User: The target is the membrane-bound lysozyme inhibitor of c-type lysozyme from Hyphomicrobiales.

Target sequence: MSFRLLSRLSTAVSLLLLPAIAEAKLARCFTTSDGYYDCDFRATDKDGSFEISAKRKPRYILVMEEPGLASAFVNLGTDRNVSLPGKFKRNKQDLACWFNDESRTRICAW

Starting binder: QEEEESEFIERVIEAIAKKMSAAALLRAMELAGQEVNRLRRRKKHDKRIRRILNRIFWILLREYRREKRQ

Reply: All structures and binding effects here are computed predictions, not measurements.

User: Is the candidate with glutamate in place of the binder's Arg40 predicted to bind more strongly?

Reply: No, far more weakly. Arg40, on helix 2, forms a salt bridge with the target's Glu102, and the mutant has no reliable docked position. Two facing negative charges probably repel.

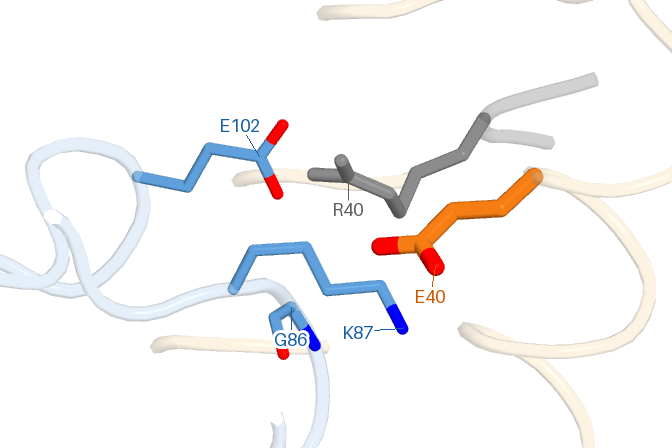
Glutamate (orange) in place of Arg40 (gray), with target Gly86, Lys87 and Glu102 (blue). Only one of the repeated predictions is pictured each time, with dashes for its possible hydrogen bonds; the text follows the consensus of the predictions, so the two can differ.

User: How does alanine in place of Phe57 affect recognition?

Reply: Predicted recognition suffers badly. From helix 3, Phe57 covers the target's Val82, Leu84 and Pro85. Alanine likely leaves this hydrophobic patch bare, and no convincing complex forms.

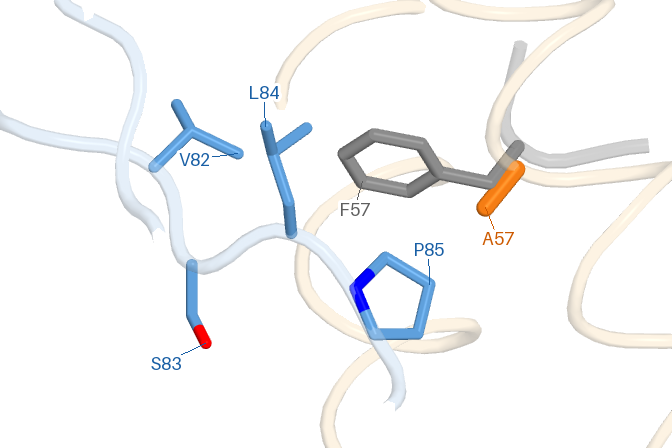
Alanine in place of Phe57, with target Val82, Leu84 and Pro85.

User: How does binding shift with lysine in place of Arg50 and leucine in place of Phe57?

Reply: It shifts sharply downward in the prediction, and the docking becomes uncertain. Lysine keeps the charge that Arg50, on helix 3, offers the target's Glu102, and leucine remains hydrophobic. Reach and shape may therefore matter, though either mutation could be responsible.

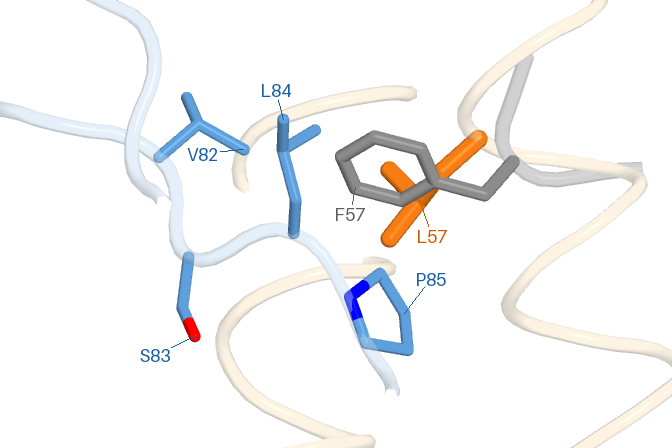
Leucine in place of Phe57, with target Val82, Leu84 and Pro85.

User: Should serine in place of Arg65 go into affinity maturation?

Reply: No, it is expected to undermine binding severely. Arg65, on helix 3, pairs with the target's Asp34 and rests against its Pro58. Serine has neither the charge nor the length, which may be why no dependable complex emerges.

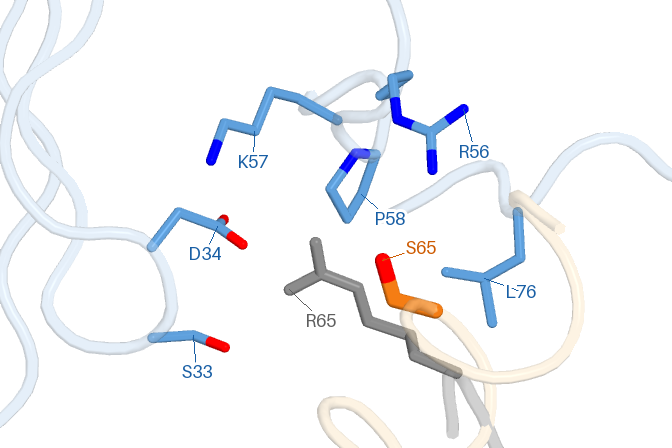
Serine in place of Arg65, with target Asp34 and Pro58.

User: Classify binding with methionine in place of Leu61 as increased, decreased or unchanged.

Reply: Increased, by prediction, making this the current lead. Leu61, on helix 3, lies against the target's Leu76, while methionine also reaches its Pro58 and Val74. The binder's Arg65 now meets that same leucine. A longer, flexible chain seems to fill this hydrophobic surface better.

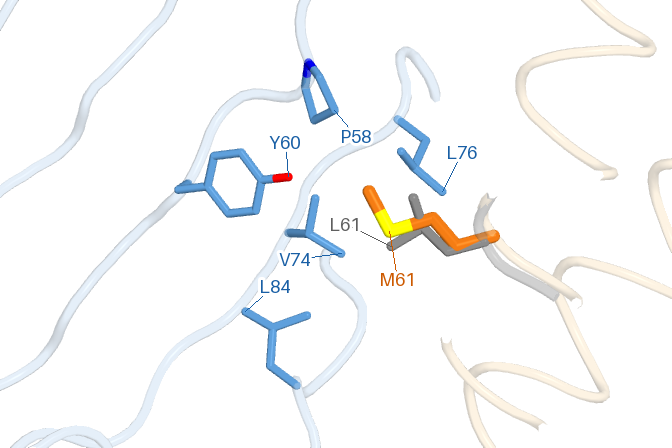
Methionine in place of Leu61, with target Pro58, Val74 and Leu76.

User: Is leucine in place of Glu30 predicted to strengthen binding?

Reply: No, it appears weaker than the current lead. Leucine preserves this helix 2 position's contact with the target's Val82 but loses the salt bridge to its Arg80. New contacts from the binder's Arg51 and Asn54 to target Glu102 apparently do not compensate.

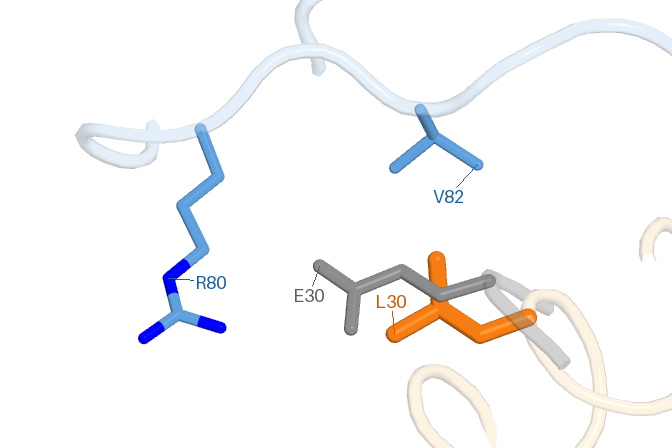
Leucine in place of Glu30, with target Arg80 and Val82.

User: What happens to recognition with alanine in place of Met29 and phenylalanine in place of Glu30?

Reply: Modelled recognition suffers greatly, leaving no credible binding arrangement. The pair gives up both Met29's packing against the target's Leu76 and Val82 and the bridge to its Arg80. Their separate costs are unclear.

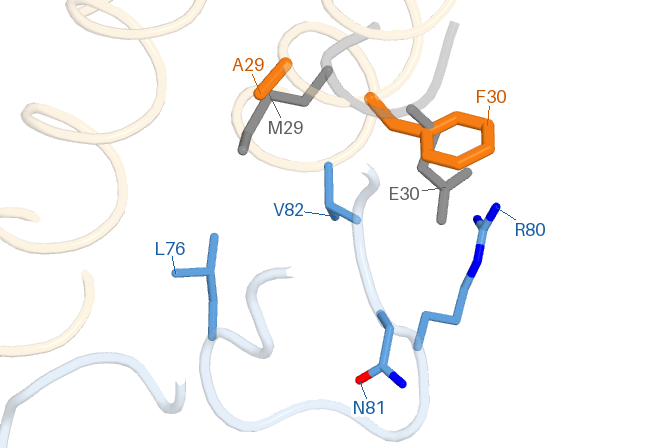
Alanine in place of Met29 and phenylalanine in place of Glu30, with target Leu76, Arg80 and Val82.

User: Does binding shift with lysine in place of Leu26 and tyrosine in place of Asn37?

Reply: It is predicted to drop steeply, with no settled docking. On helix 2, Leu26 grazes the target's Leu76, Thr78 and Val82, and Asn37 brushes its Ser83, Pro85 and Gly86. The added charge, the added bulk or both could be at fault.

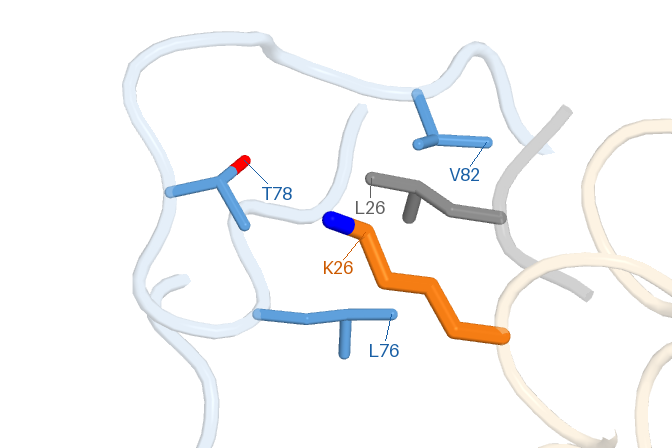
Lysine in place of Leu26, with target Leu76, Thr78 and Val82.

User: Should lysine in place of Met29 and glutamate in place of Arg50 go forward?

Reply: No, they seem to undermine predicted binding badly, and the complex is unreliable. One puts a charge by the target's hydrophobic Leu76 and Val82; the other turns attraction to its Glu102 into likely repulsion. Either might suffice.

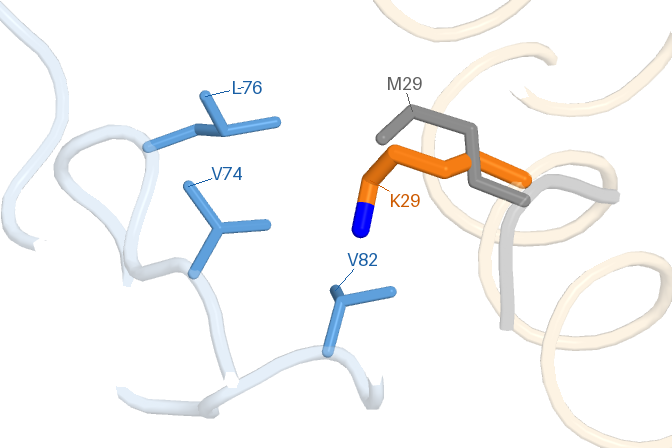
Lysine in place of Met29, laid onto the earlier design's pose, with target Val74, Leu76 and Val82.

User: Classify the effect of aspartate in place of Asn37.

Reply: Essentially unchanged in the model, so the current lead stays. Aspartate turns a glancing contact into a hydrogen bond with the backbone of the target's Gly86. The cost of shedding water from a charged group may offset that gain.

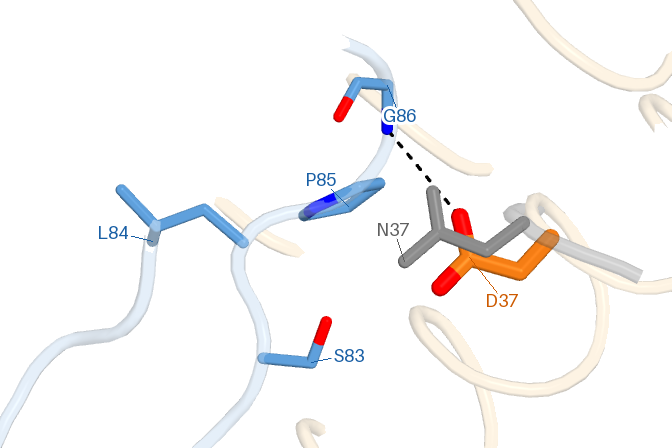
Aspartate in place of Asn37, with target Ser83, Pro85 and Gly86.

User: Is lysine in place of Leu26, by itself, predicted to bind more strongly?

Reply: No, much more weakly, so this mutation is harmful even without tyrosine at 37. Lysine settles against the target's Thr78, and the binder's Arg51 and Asn54 gain contacts with target Glu102. These contacts don't explain the drop, but a charge may be unwelcome near the target's Leu76 and Val82.

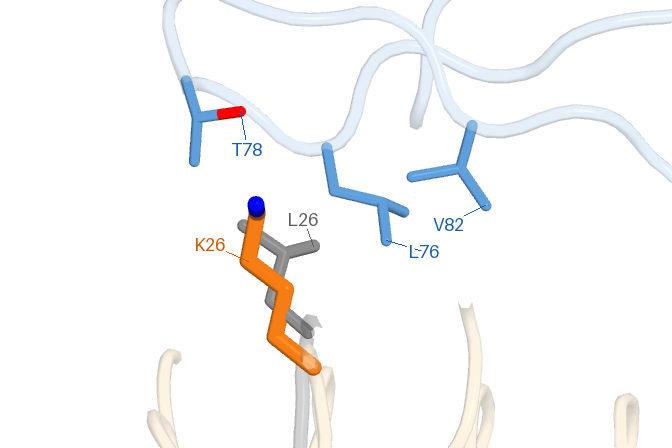
Lysine in place of Leu26, with target Leu76, Thr78 and Val82.

User: How does tryptophan in place of Asn54 affect recognition?

Reply: Predicted recognition suffers. Asn54, on helix 3, sits against the target's Pro85 and Ser103. Tryptophan also reaches its Leu84 and Glu102 and hydrogen-bonds to the Pro85 backbone. The extra contacts leave the decline unexplained, though crowding is possible.

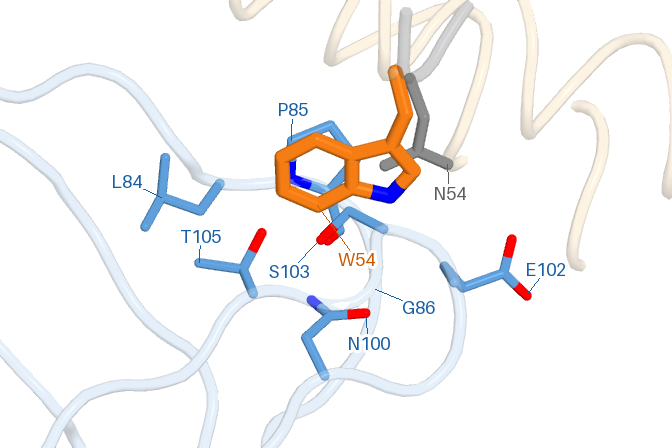
Tryptophan in place of Asn54, with target Leu84, Pro85, Glu102 and Ser103.

User: How does binding shift with alanine in place of Arg40 and serine in place of Trp58?

Reply: It hardly shifts in the prediction, and neither mutation is kept. Alanine drops the bridge to the target's Glu102, and serine loses tryptophan's contacts with its Leu84 and Thr105. The binder's Val36 and Asn54 engage that glutamate instead, perhaps compensating. This suggests glutamate at 40 hurts through repulsion more than through the missing bridge.

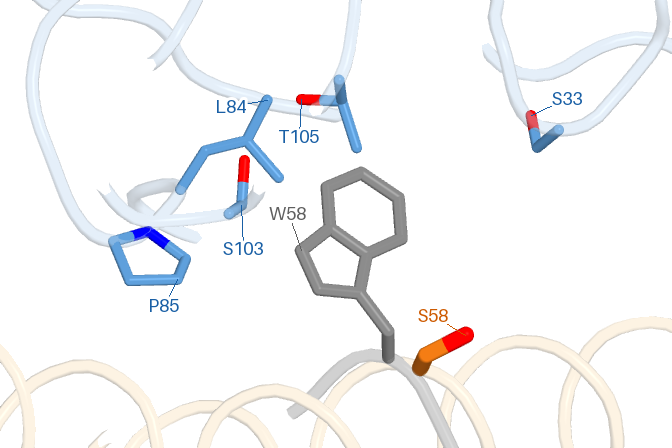
Serine in place of Trp58, with target Leu84, Pro85 and Thr105.

User: Should asparagine in place of Gln34 go into affinity maturation?

Reply: Yes, it boosts predicted binding and joins Met61 in the current lead. Gln34, on helix 2, makes no lasting target contact, and asparagine only skims the target's Ser83. The benefit may be indirect: the binder's Val36 meets target Glu102 and Arg40 gains a bridge to target Asp101, although Asn54 leaves target Pro85.

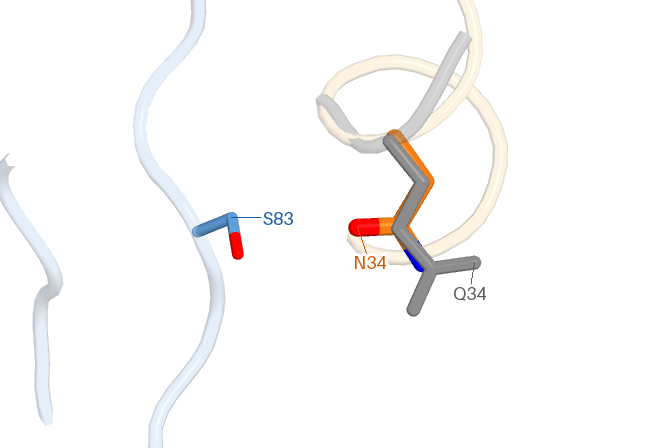
Asparagine in place of Gln34, with target Ser83.

User: Classify the effect of leucine in place of Arg40 with phenylalanine in place of Met61.

Reply: Increased, as computed, and both enter the current lead. Leucine gives up bridges to the target's Asp101 and Glu102 but still leans on the latter. Phenylalanine keeps the contact with target Leu76, trading Pro58 and Tyr60 for Val74, where a flat ring may fit well. The binder's Glu30 and Trp58 also close in on target Arg80 and Pro85, respectively. Neither mutation can be credited alone.

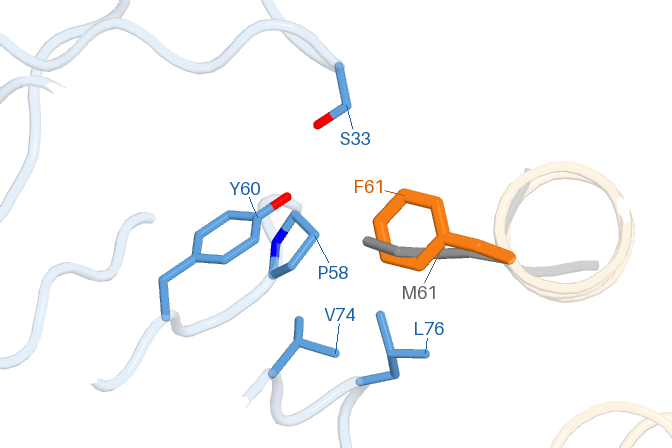
Phenylalanine in place of Met61, with target Pro58, Tyr60, Val74 and Leu76.

User: Is arginine in place of Met29 predicted to strengthen binding?

Reply: No, it appears far weaker, with no trustworthy docking. Methionine covers the target's Leu76 and Val82, where a charged group is probably costly to bury. This lone mutation shows how sensitive the position is.

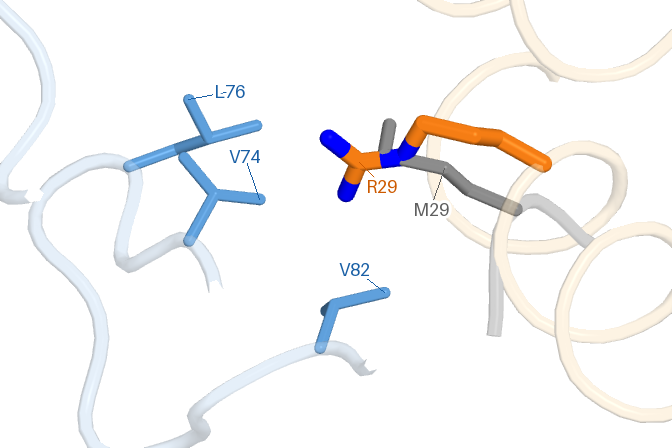
Arginine in place of Met29, with target Val74, Leu76 and Val82.

User: What does isoleucine in place of Leu31 do to recognition?

Reply: Predicted recognition looks essentially the same, so the current lead stands. Neither side chain at this helix 2 position holds a contact with the target. The binder's Glu30 loses some packing against target Arg80, at no evident cost.

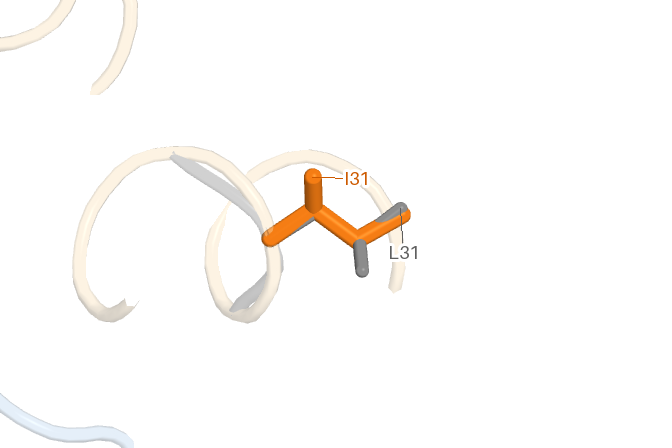
Isoleucine in place of Leu31, with no target residue close enough to draw.

User: Does binding shift with arginine in place of Met29 and threonine in place of Asn54?

Reply: It shifts far downward in the model, with no well-defined complex. Asn54's contacts with the target's Glu102 and Ser103 are at stake, but arginine at 29 already does comparable damage, so threonine's own effect is unknown.

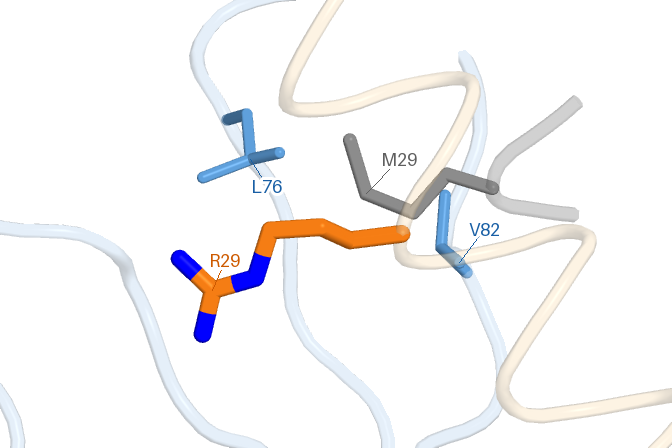
Arginine in place of Met29, laid onto the earlier design's pose, with target Leu76 and Val82.

User: Which design is best overall, and what does this target want?

Reply: The best has asparagine in place of Gln34, leucine in place of Arg40 and phenylalanine in place of Leu61. Its interface is confidently modelled, and it is predicted to bind far better than the start.

Final binder: QEEEESEFIERVIEAIAKKMSAAALLRAMELAGNEVNRLLRRKKHDKRIRRILNRIFWILFREYRREKRQ

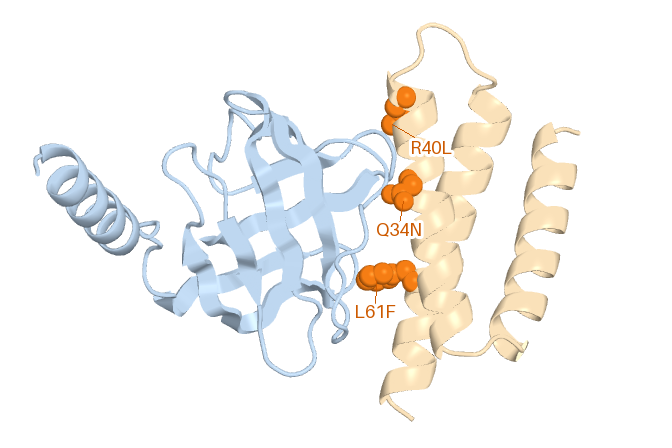
The final complex, with the target pale blue, the binder pale orange and side chains that differ from the start as orange spheres.

The predictions favor a hydrophobic center: binder Met29, Phe57 and phenylalanine or methionine at 61, covering the target's Val74, Leu76, Val82, Leu84 and Pro85, with Leu26 at the edge. Around it they favor complementary charges, pairing binder Glu30 with target Arg80, Arg65 with target Asp34 and, less certainly, Arg50 with target Glu102. Asparagine is preferred at binder position 34, while 40 can be neutral and Trp58 appears replaceable, at least in the combinations tried.

They disfavor positive charge at binder positions 26 and 29, negative charge facing the target's Glu102, tryptophan at 54, and small side chains at 57 or 65.